# Tuning a minibinder against the toxin RelE4

A tyrosine sits amid a helical surface of RelE4, a toxin from Pseudomonadota, offering a ring to pack against and a hydroxyl for hydrogen bonds. Charged residues lie to one side and a partly hydrophobic stretch to the other.

Target sequence: MLPVKWTDDSRTALYTLIGFIAEQNPFAAESLLHRIQDSTLPATEHPYIFRPGRVPGTREIVAHPNYIVVYRVLLDCIEVLDVLHARQEYP

Starting binder, 72 residues: GREARMRDLRRRIKGTKATIQRKKDGFNRARAAGANGAAEPLTDAAKDAHFALQDPLVKELISLVIQLSYLQ

Structure prediction before any mutation:
Amino acid sequence: MLPVKWTDDSRTALYTLIGFIAEQNPFAAESLLHRIQDSTLPATEHPYIFRPGRVPGTREIVAHPNYIVVYRVLLDCIEVLDVLHARQEYP
Amino acid sequence: GREARMRDLRRRIKGTKATIQRKKDGFNRARAAGANGAAEPLTDAAKDAHFALQDPLVKELISLVIQLSYLQ
């Protein structure tokens, strides 16, 4: 079982997103925060369960129809790289 | 009264938003300074402390907006 680790950029992205949504829809913000955090848990047991990401070596979790979590599998952890709006262009 | 409570909640929401932004800007400046060699890179402990402060601030913002919506 690999632990989940969030990069500085991904933690910043998460709280920036939630803070922005909280101003407009606080119930959605509260629900989304928990949903995004919980969405990574299946990868701890099944690192490659989610679809490949747009960047080689990454995977995408559709945590919500509008939000994607991007991660990669390292030897010692599941590393969350970003939280994006589903229509947001990336890399 | 209700109107006084609403004015108080709006004031607290504005203050909480400003605090969240100020802490985020300070964190980003500190990271940039470490990355370009102007200062020592932030330790993992300092990074964890920053996000340990951000989490309750964002949750407080959510709570305040919910309280205001209840009065409107």

That tyrosine is target Y15. The binder's second helix runs across it, from target D8 to target F27, while the first helix reaches target D8, D9, T12, T16 and E23. All structures and binding outcomes here are computed, not measured.

Each variant carries two swaps in the template, meaning the best binder so far.

## D55E/I66K

Problem: What happens when helix 2 gets a longer acid and trades an isoleucine for lysine?

Solution: Predicted affinity increases greatly. K66 keeps isoleucine's packing against target P26 and F27 and adds a salt bridge to target E30, a plausible source of the gain. E55 still rests on target Y15 but loses aspartate's hydrogen bond, and binder L61 picks up target G19. Neither swap is tested alone, and both enter the template.

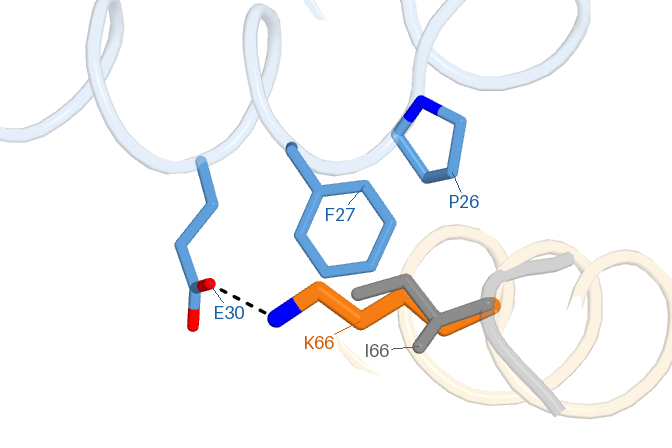
I66K beside target P26, F27 and E30, with the old side chain gray, the new one orange and target residues blue. Here and below, any dashes link polar atoms that lie close in one sampled model; some don't hold up in repeat predictions, and the text doesn't count them.

## K24W/K47G

Problem: Can tryptophan and glycine replace a lysine on each helix?

Solution: Computed binding drops sharply, and no reliable complex emerges. In the template, K24 touches target T12 and hydrogen-bonds to T16, while K47 forms a salt bridge with target D8. Glycine cannot make that bridge and may also loosen the helix.

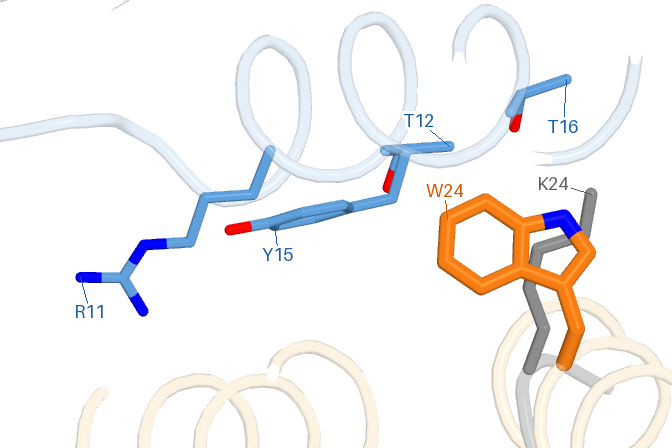
K24W near target R11, T12, Y15 and T16.

## K24S/F51E

Problem: How does the binder fare with serine on helix 1 and glutamate for a ring on helix 2?

Solution: It underperforms badly in silico, with no trustworthy placement. Binder F51 normally lies against target D8, R11 and Y15. Glutamate probably sacrifices that packing and repels the aspartate, while serine may be too short to reach target T16.

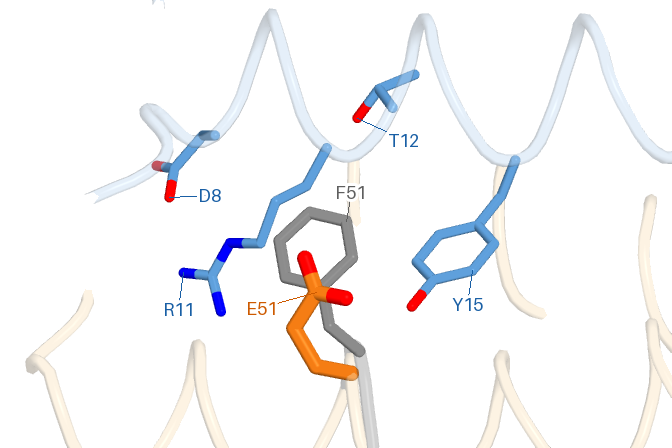
F51E laid onto the template's pose, with target D8, R11, T12 and Y15.

## K66T/S69A

Problem: What do smaller side chains near the end of helix 2 do?

Solution: The modelled interface deteriorates markedly. T66 still meets target P26 and F27, but the salt bridge to target E30 disappears, and A69 loses serine's faint touch on target F27. This supports a role for the charge at 66 without isolating it.

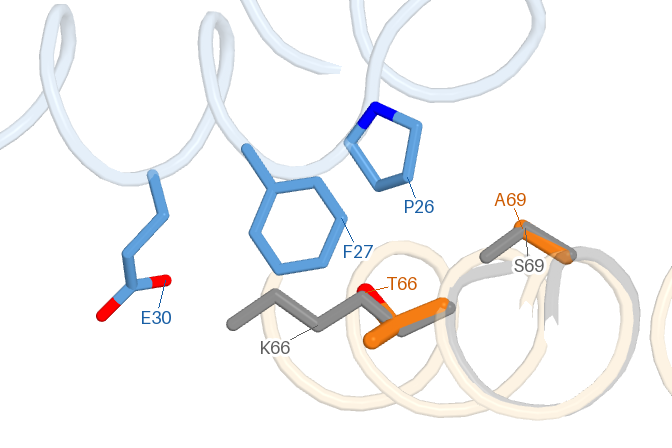
K66T/S69A with target P26, F27 and E30.

## K24N/R31L

Problem: Two positive residues on helix 1 become neutral. What follows?

Solution: Predicted affinity decreases steeply, leaving the binding geometry uncertain. Leucine cannot reproduce the salt bridge from R31 to target D9, and asparagine may lack lysine's reach toward target T16.

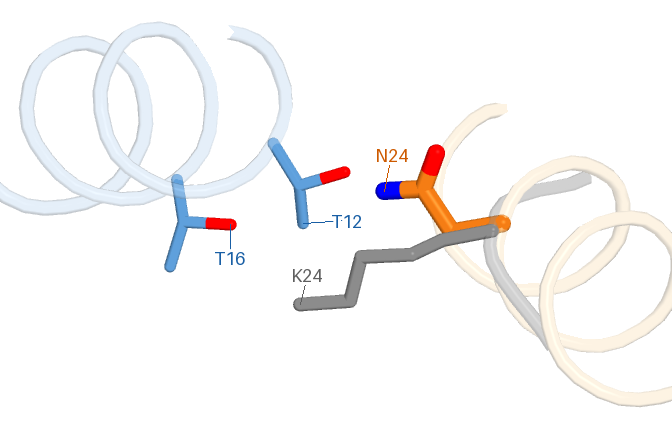
K24N superimposed on the template's pose, near target T12 and T16.

## R31K/V65R

Problem: How does lysine at 31 combine with arginine at 65?

Solution: Computed binding is essentially unchanged, so the template stays. K31 keeps the bridge to target D9 and adds one to D8, suggesting that either positive side chain serves. R65 contacts target E23 and P26 as valine does. Lost packing by binder K24 and L61 may offset any gain.

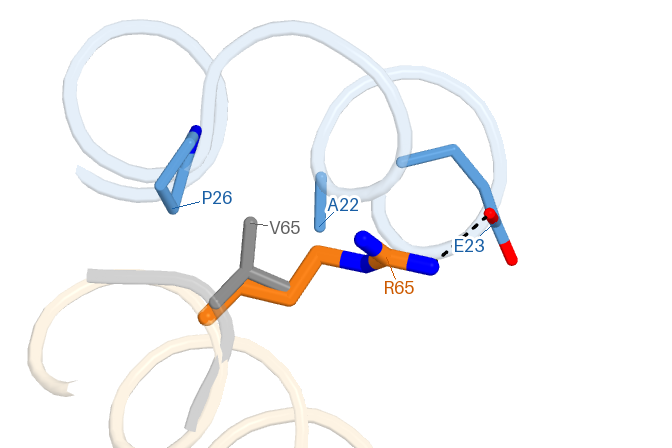
V65R beside target A22, E23 and P26.

## V58W/S69N

Problem: What comes of tryptophan midway along helix 2 and asparagine near its end?

Solution: This variant underperforms severely in silico and cannot be placed with confidence. V58 fits against target Y15 and I18, where an indole is probably too large. S69 only grazes target F27, making its swap the less likely cause.

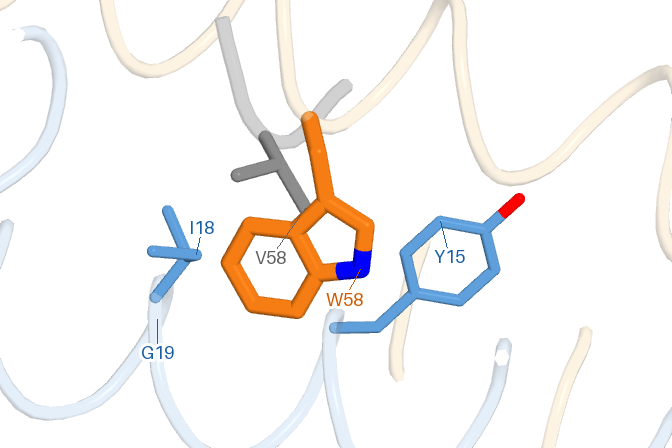
V58W with target Y15, I18 and G19.

## N28H/V65N

Problem: Helix 1 gains a histidine and helix 2 trades valine for an amide. What is the effect?

Solution: The modelled interface improves, and both swaps join the template. H28 brushes target T12, whereas asparagine had no steady partner. N65 keeps valine's contact with target P26 but meets A22 instead of E23, and binder K24 stops packing against target T12. These small shifts do not clearly explain the gain.

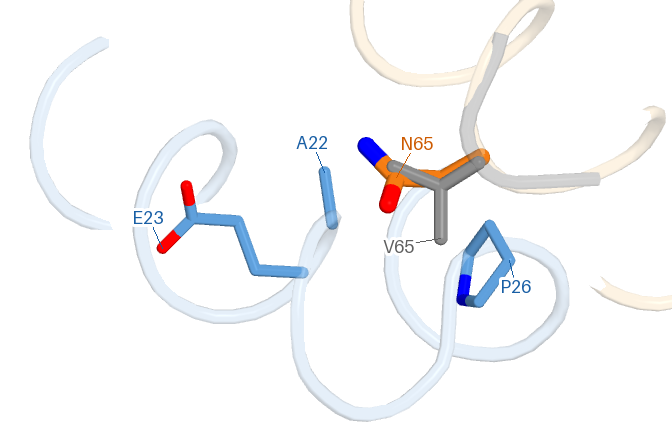
V65N next to target A22, E23 and P26.

## K24H/K47Y

Problem: Can aromatic side chains stand in for these two lysines?

Solution: Computed binding goes far down, with no dependable pose. Tyrosine lacks the charge that pairs K47 with target D8, and histidine may miss the hydrogen bond from K24 to target T16. Either loss could be responsible.

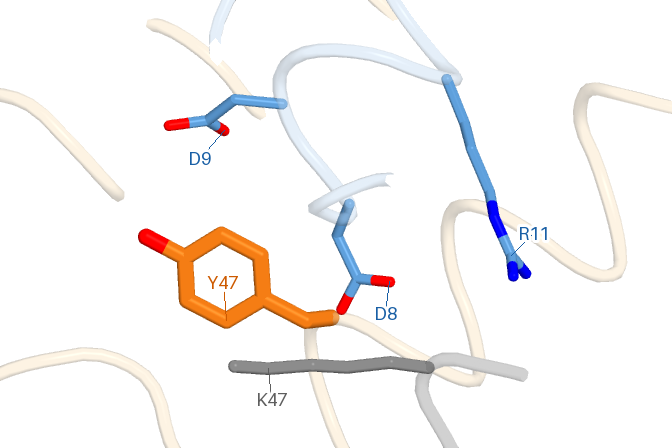
K47Y near target D8, D9 and R11.

## K47N/I62M

Problem: What if helix 2 takes asparagine at 47 and methionine at 62?

Solution: Predicted affinity decreases greatly, and the complex is unresolved. Again the positive charge facing target D8 is removed. Flexible methionine may also fit less well than branched isoleucine against target P26, A29 and E30.

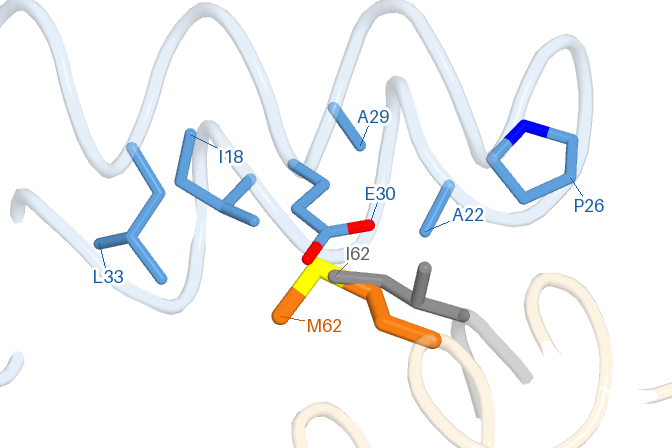
I62M among target I18, A22, P26, A29, E30 and L33.

## H28E/N65Y

Problem: How do an acid at 28 and a large ring at 65 compare with the template?

Solution: They perform about equally in silico and are not kept. E28 skims target T12 as histidine does. Y65 adds target E23 to its contacts with A22 and P26, but binder K17 and L61 lose packing in that same region, perhaps cancelling the benefit.

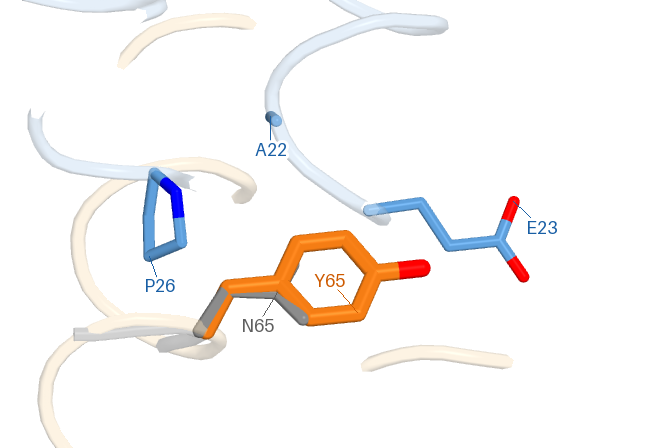
N65Y with target A22, E23 and P26.

## K17Y/R31Y

Problem: What results from two tyrosines on helix 1?

Solution: The modelled interface deteriorates sharply. Y17 still packs against target E23 and Y31 against target D8, but the salt bridges from these positions to target E23, D8 and D9 vanish. Binder K24 also loses its hydrogen bond. Packing alone seems a poor substitute for complementary charge.

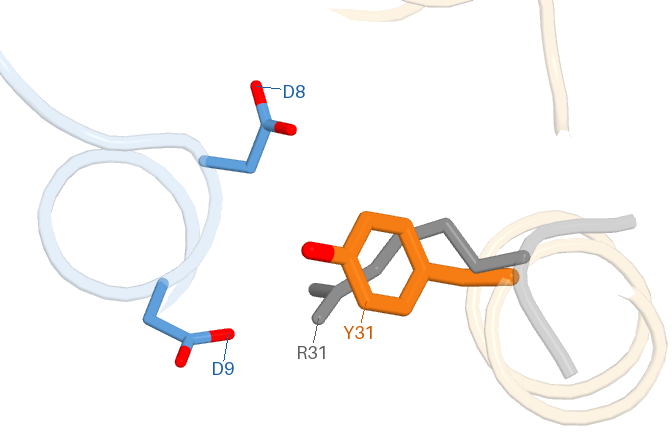
R31Y facing target D8 and D9.

## R31H/N65D

Problem: Histidine replaces arginine, and an amide becomes an acid. Which way does the prediction move?

Solution: Computed binding goes down steeply, and no convincing pose is found. Histidine, short and mostly neutral, is unlikely to preserve the bridges to target D8 and D9. D65 would put a negative charge near target E23.

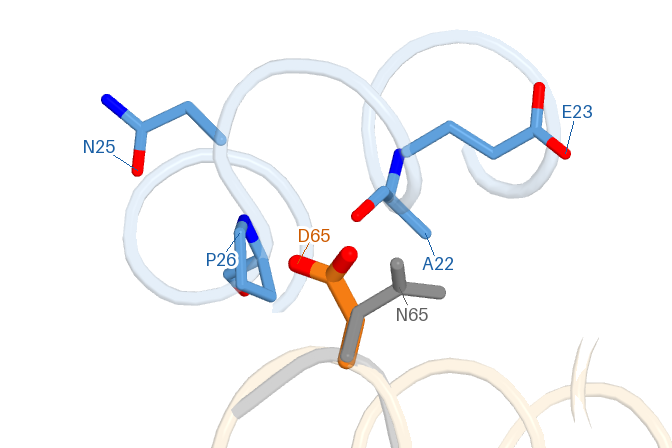
N65D overlaid on the template's pose, with target A22, E23, N25 and P26.

## R31H/V58I

Problem: What if the same histidine comes with one extra carbon at 58?

Solution: Predicted affinity again decreases greatly. I58 retains valine's contacts with target Y15 and I18, whereas H31 hardly reaches target D8 and forms neither of arginine's salt bridges. That points to position 31, although isoleucine may contribute.

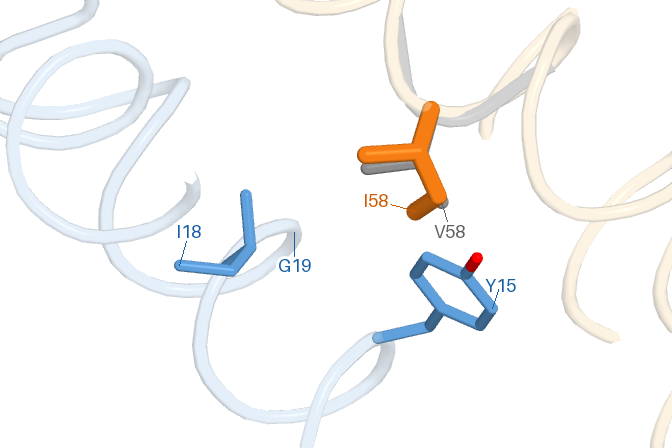
V58I against target Y15, I18 and G19.

## F51E/Q54M

Problem: How do glutamate and methionine fare on neighboring turns of helix 2?

Solution: The pair underperforms heavily in silico, without a credible bound arrangement. Q54 has only a glancing contact with target Y15, so the likelier cost is exchanging the broad packing of F51 for an acid beside target D8.

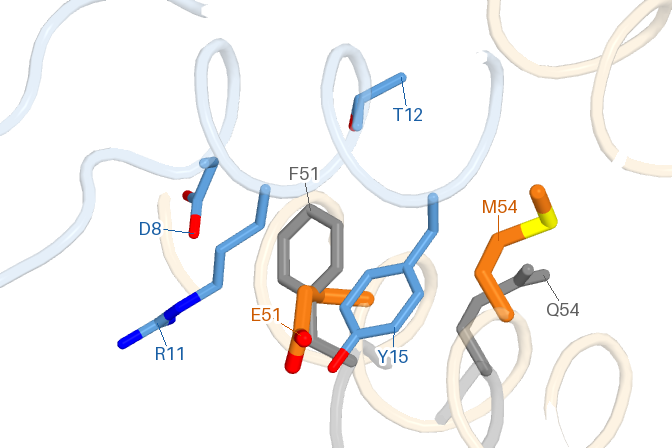
F51E/Q54M with target D8, R11, T12 and Y15.

## F51L/S69K

Problem: Position 51 stays hydrophobic while 69 becomes positive. What happens?

Solution: The modelled interface deteriorates substantially. L51 reaches target D8 and R11 but no longer Y15, and target D8 loses its packing with binder R31 and its bridge to binder K47. K69 settles against target P26. Phenylalanine's larger ring may be needed to span this patch.

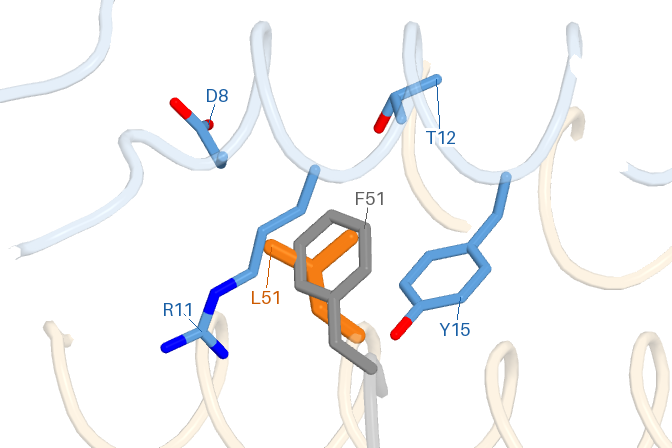
F51L beside target D8, R11, T12 and Y15.

## H28Q/P56R

Problem: What follows from glutamine at 28 and arginine in place of a proline in helix 2?

Solution: Predicted affinity increases, making this the template. Q28 touches target T12 as lightly as histidine, and neither residue at 56 has a steady target contact. Nearby, however, binder Q54 now packs against target Y15, and binder E55 hydrogen-bonds to target Y15 and Q37. Removing proline may let the helix seat better, though the two swaps are not separated.

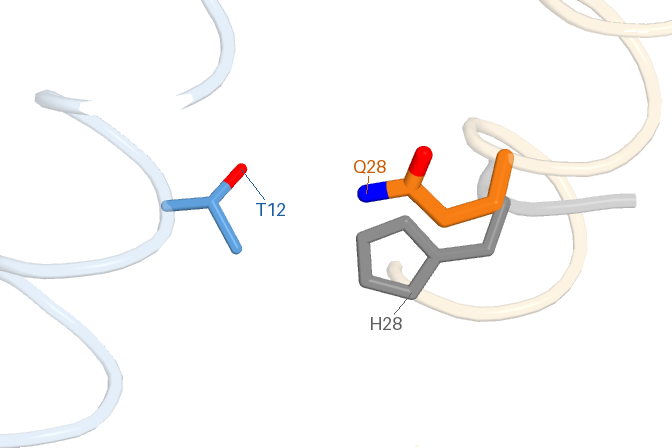
H28Q next to target T12.

## I62V/N65D

Problem: How does helix 2 respond to a shorter branch at 62 and an acid at 65?

Solution: Computed binding falls a long way. V62 exchanges target A29 for target F27, and D65 loses target A22. Farther off, binder K17 loses its salt bridge, K24 its hydrogen bond and binder F27 its packing. Repulsion between D65 and target E23, or a looser fit at 62, could be shifting the binder.

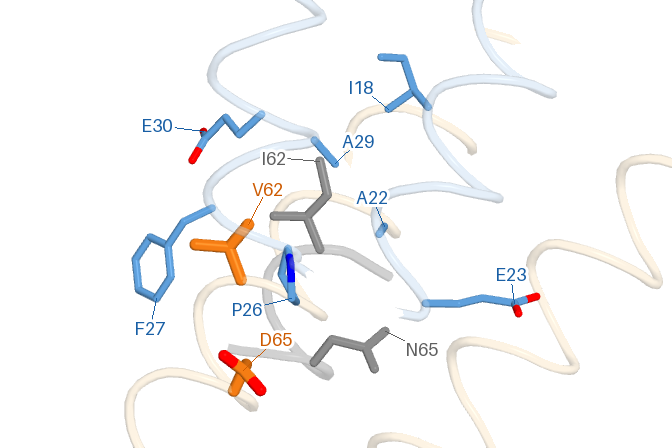
I62V/N65D among target A22, E23, P26, F27, A29 and E30.

## A38S/N65Y

Problem: What does a serine in the loop do alongside tyrosine at 65?

Solution: Predicted affinity holds roughly level, and the template stands. Position 38 makes no lasting target contact either way. Y65 again gains target E23 while binder K17 and L61 lose packing, apparently an even trade.

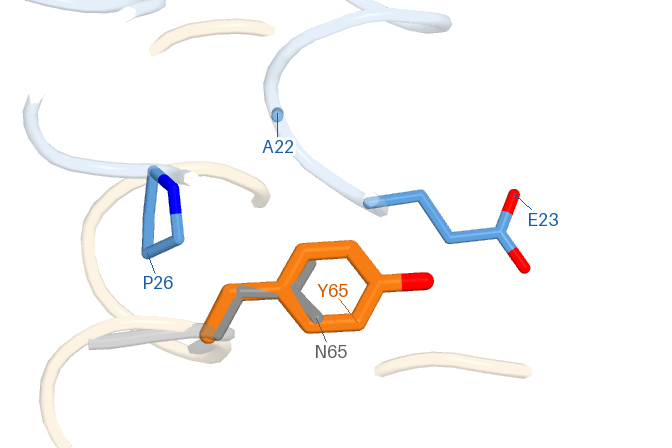
N65Y near target A22, E23 and P26.

## The design with N28Q/D55E/P56R/V65N/I66K

The best binder overall comes from the H28Q/P56R variant. It far outperforms the start in silico, and its interface is predicted with confidence.

Final sequence: GREARMRDLRRRIKGTKATIQRKKDGFQRARAAGANGAAEPLTDAAKDAHFALQERLVKELISLNKQLSYLQ

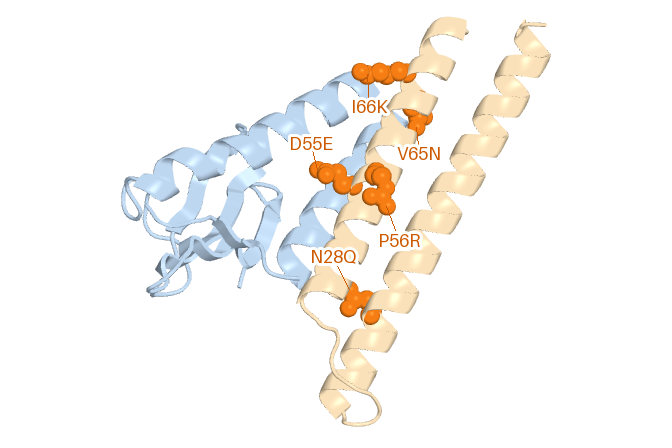
The final complex, with the target pale blue, the binder pale orange and side chains that differ from the start as orange spheres.

## What RelE4 wants from a binder

Because swaps come in pairs, preferences at single positions are inferences. The predictions favor long, positive side chains opposite the target's acids: binder K17 at target E23, arginine or lysine at 31 for target D8 and D9, K47 at target D8, and K66 at target E30. They also favor keeping K24, the hydrogen-bond partner of target T16.

Around target Y15, the favored binder has an aromatic F51, polar Q54 and E55, a compact V58 and arginine rather than proline at 56. Binder L61 and I62 supply hydrophobic packing farther along. Position 28 accepts several polar residues, and 65 tolerates valine, arginine or tyrosine, with asparagine in the best design.

The predictions argue against neutralizing the positive anchors, placing acids at 51 or 65, shrinking 51, enlarging 58 or reshaping 62.